Nanobody variants against a Pseudanabaena HigB family toxin

The target is a type II toxin-antitoxin system HigB family toxin from Pseudanabaena: MNIIFSRKLENFYANHPKSKNLLRSWSKRIQNISPKHFVELREFFQQADQVGELTVFNIGSNYRLIAQIDYESQKIIIREVLPHKEYERSKWKKQ

The starting binder is a nanobody (VHH): EVQLVESGGGVVQPGGSLRLSCVASRIIENLLLVAWYRQTPGNQRDWLATIIGTGTTYYADSVKGRFTVSRDNAKNTVYLQMNSLRPEDTALYYCRDVLRNYWGQGTLVTVSS

Predicted complex (target, then binder):
Amino acid sequence: MNIIFSRKLENFYANHPKSKNLLRSWSKRIQNISPKHFVELREFFQQADQVGELTVFNIGSNYRLIAQIDYESQKIIIREVLPHKEYERSKWKKQ
Amino acid sequence: EVQLVESGGGVVQPGGSLRLSCVASRIIENLLLVAWYRQTPGNQRDWLATIIGTGTTYYADSVKGRFTVSRDNAKNTVYLQMNSLRPEDTALYYCRDVLRNYWGQGTLVTVSS
Repeated sequence: MNIIFSRKLENFYANHPKSKNLLRSWSKRIQNISPKHFVELREFFQQADQVGELTVFNIGSNYRLIAQIDYESQKIIIREVLPHKEYERSKWKKQ
Repeated sequence: EVQLVESGGGVVQPGGSLRLSCVASRIIENLLLVAWYRQTPGNQRDWLATIIGTGTTYYADSVKGRFTVSRDNAKNTVYLQMNSLRPEDTALYYCRDVLRNYWGQGTLVTVSS
């Protein structure tokens, strides 16, 4: 699929360096697949979630990527990349 | 554990307004991606609106222009402002923490003439 607004990835990992390799890996995988619908997308991203017009991807355990996917045109529009605070809380619970 | 509590439901006449609240029991950063849904008996939950961490909002076509989702980070609360209510808006309304897949118990909205 073709990634739209890929600059949002670069802006995110400029401030979150640990996300850089994870986001680049996600980008390469997205570019090499052509899912026709959400069910096929989940074959490659088993934890992907559909929320109305949005698709939420796990980027490792600590980040989430929010996109809109046009399956017919094979475009994926990046809306936001978010840090996920659950990792920090899980670390405290294990201690 | 995170718990979500919806409130603000009630009985209102057509054309009226209600504001629903969704409060998380833990610190404010836990509400980075919140969605509102509604459900009528015998049907699946319908997605209505989403707010993400930066404050960007998304709406279903059925409620666009009538419903507004907003956030108060200081109170760890997400709101759904519902205006121009119609009888077909009668439903049980839920908030969801999308990142953790936590649901509230629901708050009932009844719109009757």

The site spans target strands and loops, where hydrophobic Val51, Leu54, Val56 and Ile66 lie among charged Asp49, Arg64 and Glu80. Numbering is sequential along each chain and follows no antibody scheme. Every structure is modeled and every binding outcome predicted, not measured. Each variant is built on and compared with the reference, the best design so far.

T50L, R96K and R100F together rank worse than the starting design. In CDR2, Leu50 packs against target Val51, which threonine only grazed. In CDR3, Lys96 keeps the salt bridge to target Asp49, while Phe100 exchanges a like-charge approach to target Arg89 for contact with Tyr87. These apparently reasonable contacts do not explain the loss, though the pose also shifts.

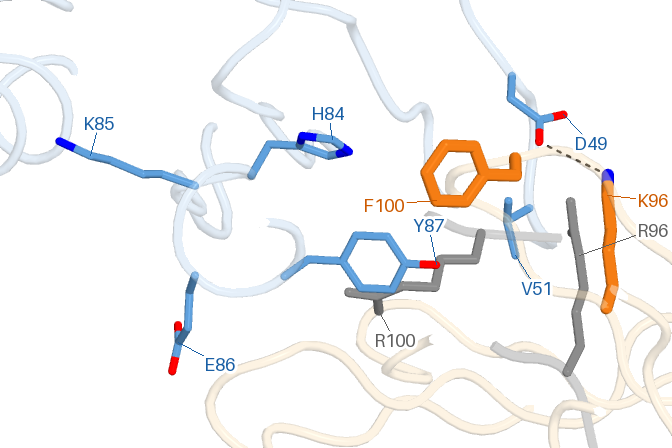
R96K and R100F near target Asp49 and Tyr87, with old side chains gray, new ones orange and target residues blue. Dashes in these pictures mark polar contacts in a single prediction; some don't hold up in repeat predictions, and the text doesn't count them.

I52L leaves predicted binding essentially unchanged. Either isomer at this CDR2 position rests against target Glu80, and the starting design remains the reference.

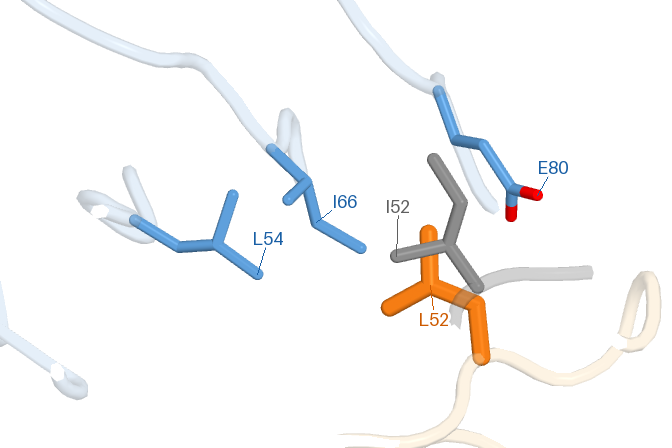
I52L beside target Leu54, Ile66 and Glu80.

The CDR2 pair T50S and I52T is expected to hurt. Ser50 loses a faint contact with target Leu54. Thr52 adds a hydrogen bond to target Glu80, but binder Thr54 stops packing there, suggesting that the bond does not repay the lost packing.

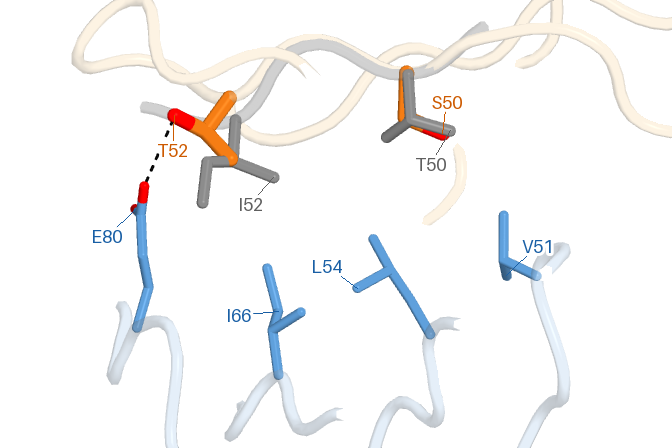
T50S and I52T with target Val51, Leu54 and Glu80.

With Y58F and L99I, predicted binding is about the same, and neither is kept. The CDR2 ring at 58 meets target Leu54 with or without its hydroxyl. In CDR3, Ile99 retains contact with target Arg64 and His84, adding Leu82 and a backbone hydrogen bond to His84 without evident benefit.

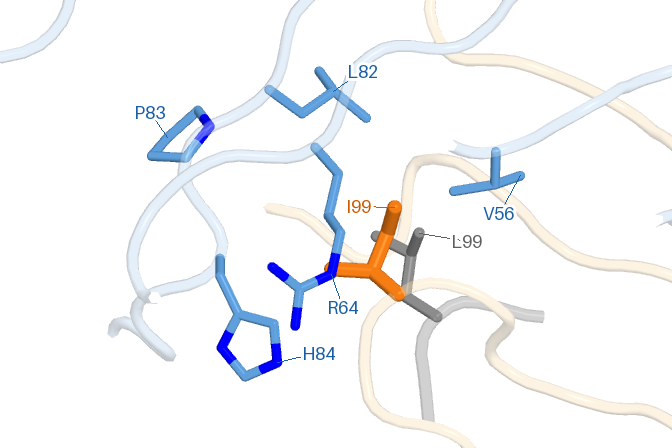
L99I among target Arg64, Leu82 and His84.

The variant with L33V and G53V is expected to be a stronger binder and becomes the reference. In CDR1, Leu33 packed against target Val56 and Ile66, whereas Val33 only brushes Ile66 and Leu82. In CDR2, position 53 moves its faint contact from target Glu80 to Leu82, and binder Thr54 loses its packing against Glu80. These sparser contacts leave the gain unexplained.

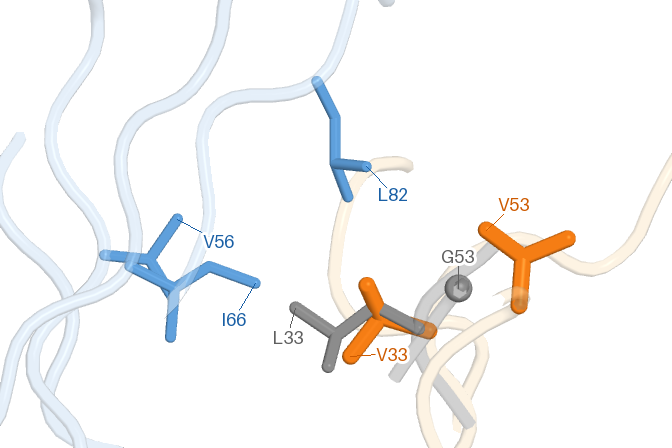
L33V and G53V near target Val56, Ile66 and Leu82.

Combining I52S, T54E and T56R in CDR2 greatly reduces predicted binding. Ser52 replaces packing against target Glu80 with a hydrogen bond. Glu54 bonds to Glu80 through the backbone but brings a negative charge beside it, while Arg56 approaches the positive target Lys8. The pose shifts, and repulsion plausibly outweighs packing gained elsewhere.

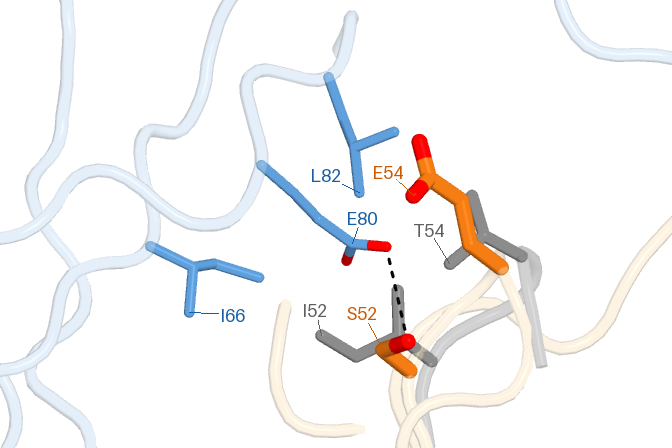
I52S and T54E with target Ile66, Glu80 and Leu82.

Y58R alone ranks worse. Tyrosine lay against target Leu54 and Arg79; arginine keeps Leu54 and forms a salt bridge with Glu53, but leaves Arg79. An aromatic ring may suit this surface better than a flexible cation, even one with a charge partner.

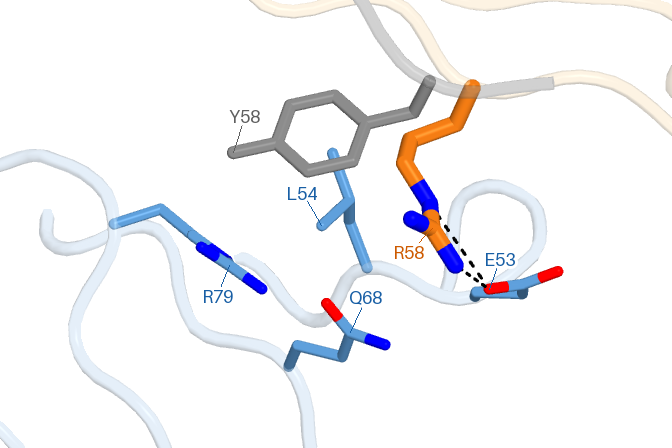
Y58R beside target Glu53, Leu54 and Arg79.

V98Y in CDR3 is expected to give a much weaker binder. Valine sat against target Val51, and the tyrosine variant cannot be placed reliably on the target. The ring is probably too large for this space.

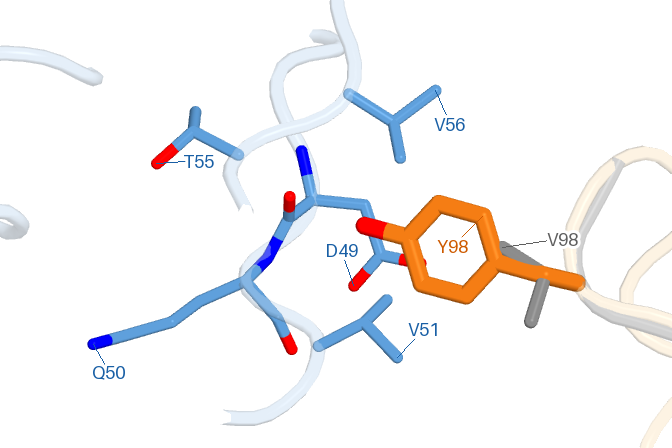
V98Y laid onto the reference pose, near target Asp49, Val51 and Val56.

I28Q with E29D ranks about level with the reference and is not retained. Ile28 had no stable contact and Glu29 only grazed target Lys91. Both new CDR1 residues merely skim target Arg89, consistent with a peripheral location.

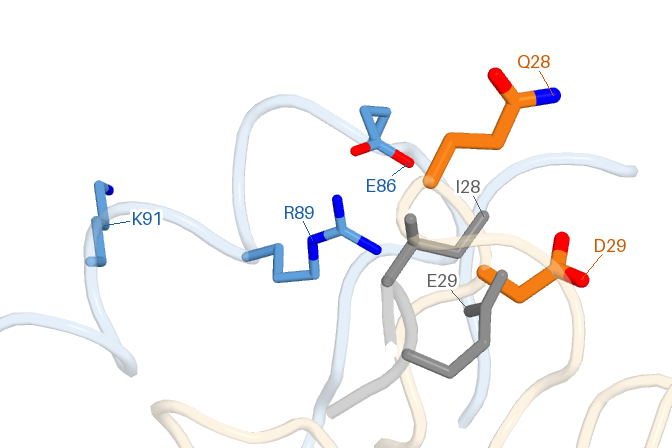
I28Q and E29D near target Glu86, Arg89 and Lys91.

Predicted binding improves with L31Y and N101R, and both carry forward. Neither original residue engaged the target consistently. Tyr31 in CDR1 now covers target Leu82 and Pro83, a nonpolar surface suited to a ring. Arg101 in CDR3 hydrogen-bonds to target Asn58 and the Gln47 backbone, although it sits near the like-charged Arg64. The pose shifts, bringing binder Val33 against target Ile66 and giving binder Val53 a backbone hydrogen bond to Glu80. Neither mutation can be credited alone.

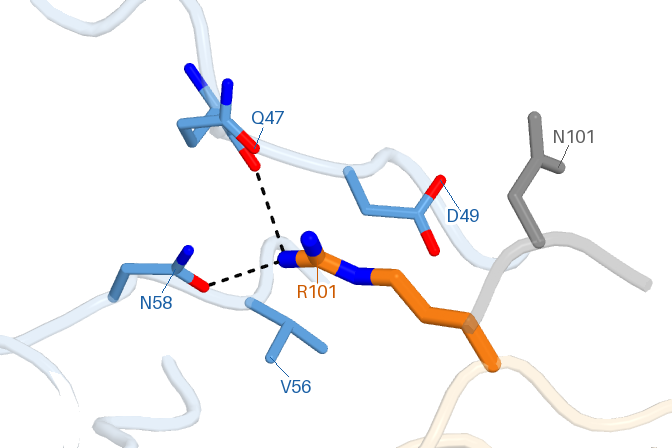
N101R with target Gln47, Asp49 and Asn58.

On this background, I52L is expected to help and joins the reference. Isoleucine packed only against target Glu80, whereas leucine also reaches Ile66. Binder Thr54 and Tyr58 gain hydrogen bonds to target Glu80 and Arg79, respectively. The same mutation was neutral earlier, so the intervening changes may have brought Ile66 within reach.

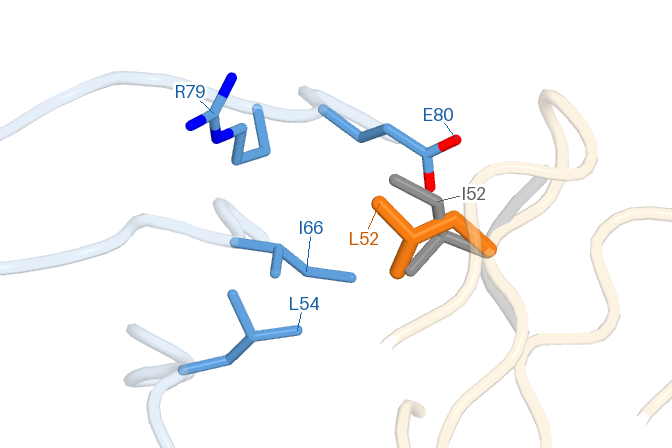
I52L among target Ile66, Arg79 and Glu80.

The combination of R26H, L52N and R101Q ranks far worse. Position 26 in CDR1 makes no lasting contact either way. Asn52 hydrogen-bonds to target Glu80 but gives up Ile66, and binder Val53 and Thr54 lose their bonds to Glu80. Gln101 forfeits arginine's hydrogen bonds and its salt bridge, in this reference, to target Asp49. Losses in either loop could contribute.

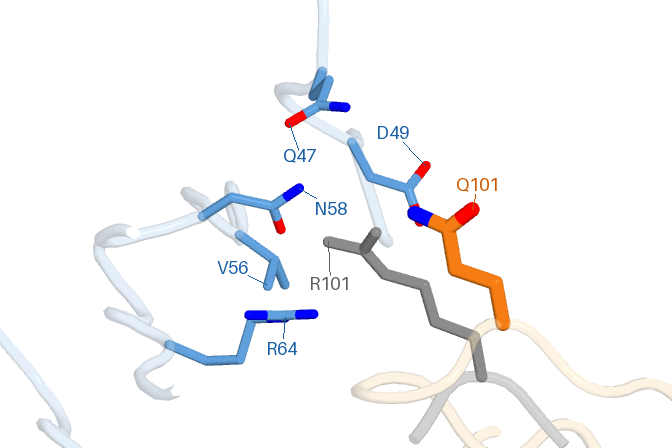
R101Q near target Gln47, Asp49, Asn58 and Arg64.

V98M and R100W reduce predicted binding. Met98 still meets target Val51, and Trp100 keeps the contact arginine had with target His84 while adding Glu88. Between them, binder Leu99 gains a backbone hydrogen bond to His84 but leaves target Ile66. Bulkier neighbors may pull it off the hydrophobic patch.

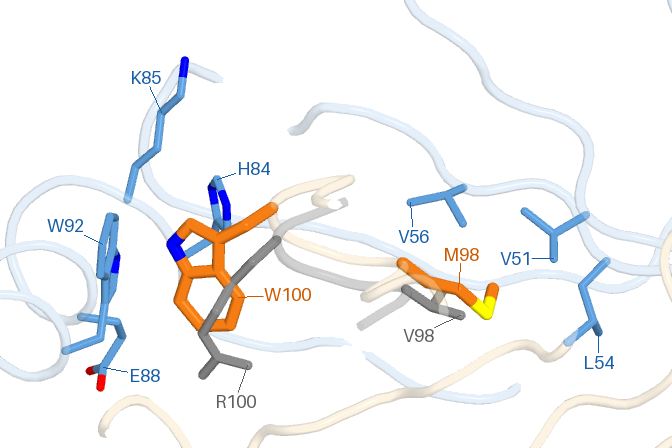
V98M and R100W with target Val51, His84 and Glu88.

Together, I28S, T54S and R101D rank better and form the new reference. Ser28 loses the contact isoleucine had acquired with target Glu88, while Ser54 preserves both hydrogen bonds to target Glu80. Asp101 has no stable partner, shedding arginine's polar bonds along with its proximity to target Arg64. Relief of that repulsion might contribute, but the Gln101 variant also removed it and ranked far worse amid other mutations. With further contacts lost at binder Val53 and Leu99, the gain has no clear explanation.

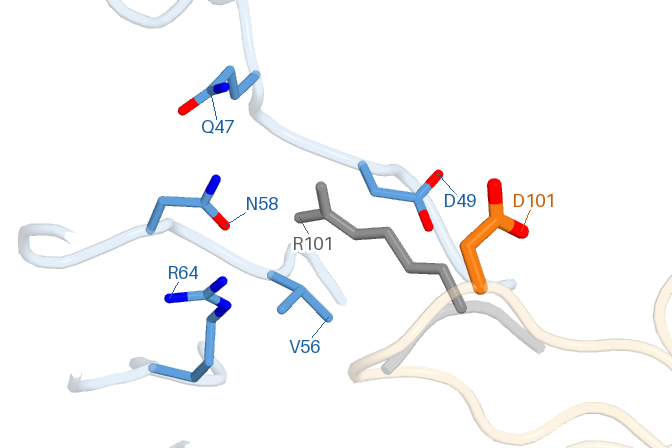
R101D near target Asp49, Asn58 and Arg64.

A variant carrying E29V and Y58F is expected to be a weaker binder. Val29 loses a marginal contact with target Lys85. Phe58 lies against target Leu54 and Arg79 but leaves Glu53 and cannot hydrogen-bond to Arg79. Binder Tyr31 also moves from target Leu82 and Pro83 to Tyr87. The hydroxyl may matter more now than in the earlier Y58F variant, when it had no bond to lose.

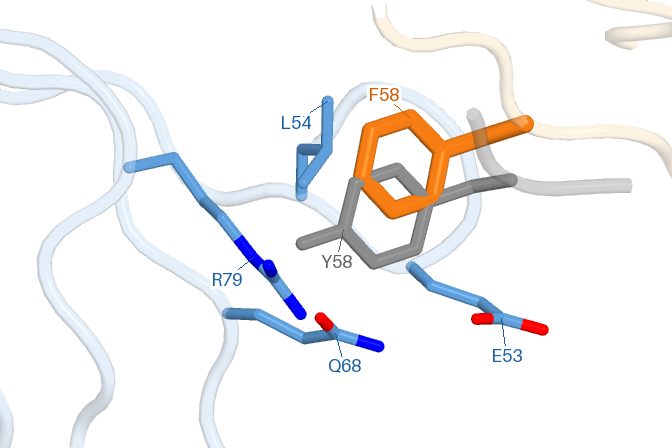
Y58F beside target Glu53, Leu54 and Arg79.

S28T and L32Y in CDR1 are expected to hurt. Position 28 has no steady partner in either form, and Tyr32 loses leucine's light touch on target Tyr87. Such small contact changes do not account for the result.

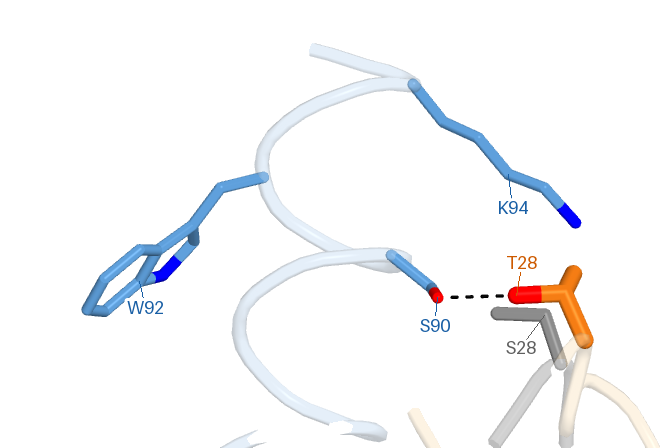
S28T with target Ser90, Trp92 and Lys94.

The best design overall carries I28S, L31Y, L33V, I52L, G53V, T54S and N101D, ranks far better than the start, and has a confidently predicted interface: EVQLVESGGGVVQPGGSLRLSCVASRISENYLVVAWYRQTPGNQRDWLATILVSGTTYYADSVKGRFTVSRDNAKNTVYLQMNSLRPEDTALYYCRDVLRDYWGQGTLVTVSS

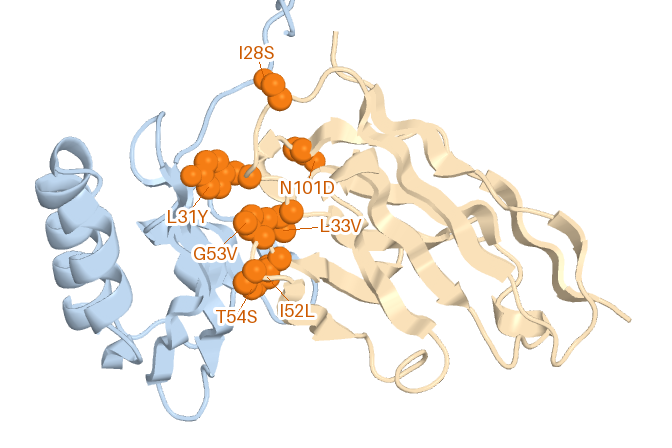
The final complex, with the target pale blue, the binder pale orange and side chains that differ from the start as orange spheres.

The predictions favor a binder that covers the target's hydrophobic strands with moderately sized aliphatic side chains: binder Val33, Leu52 and Leu99 on target Ile66, Val53 on target Leu82, and Val98 on target Val51. Aromatic residues extend this surface, with framework Trp47 on target Val51 and Gly52, Tyr31 on target Leu82 and Pro83, and Tyr58 on target Leu54. Binder Val2, Asp97, Arg100 and Tyr102 gather around target Tyr87.

The favored polar contacts are uncharged hydrogen bonds from binder positions 53 and 54 to target Glu80, the Tyr58 hydroxyl to target Arg79, and an Arg96 salt bridge to target Asp49. Binder positions 28 and 101 need no steady contact. Single mutations argue against tyrosine at 98 and arginine at 58. Combined mutations suggest, less firmly, avoiding small polar residues at 52, large aromatics at 100, and like charges facing target Glu80 or Lys8. An added hydrogen bond or salt bridge does not by itself ensure better predicted binding.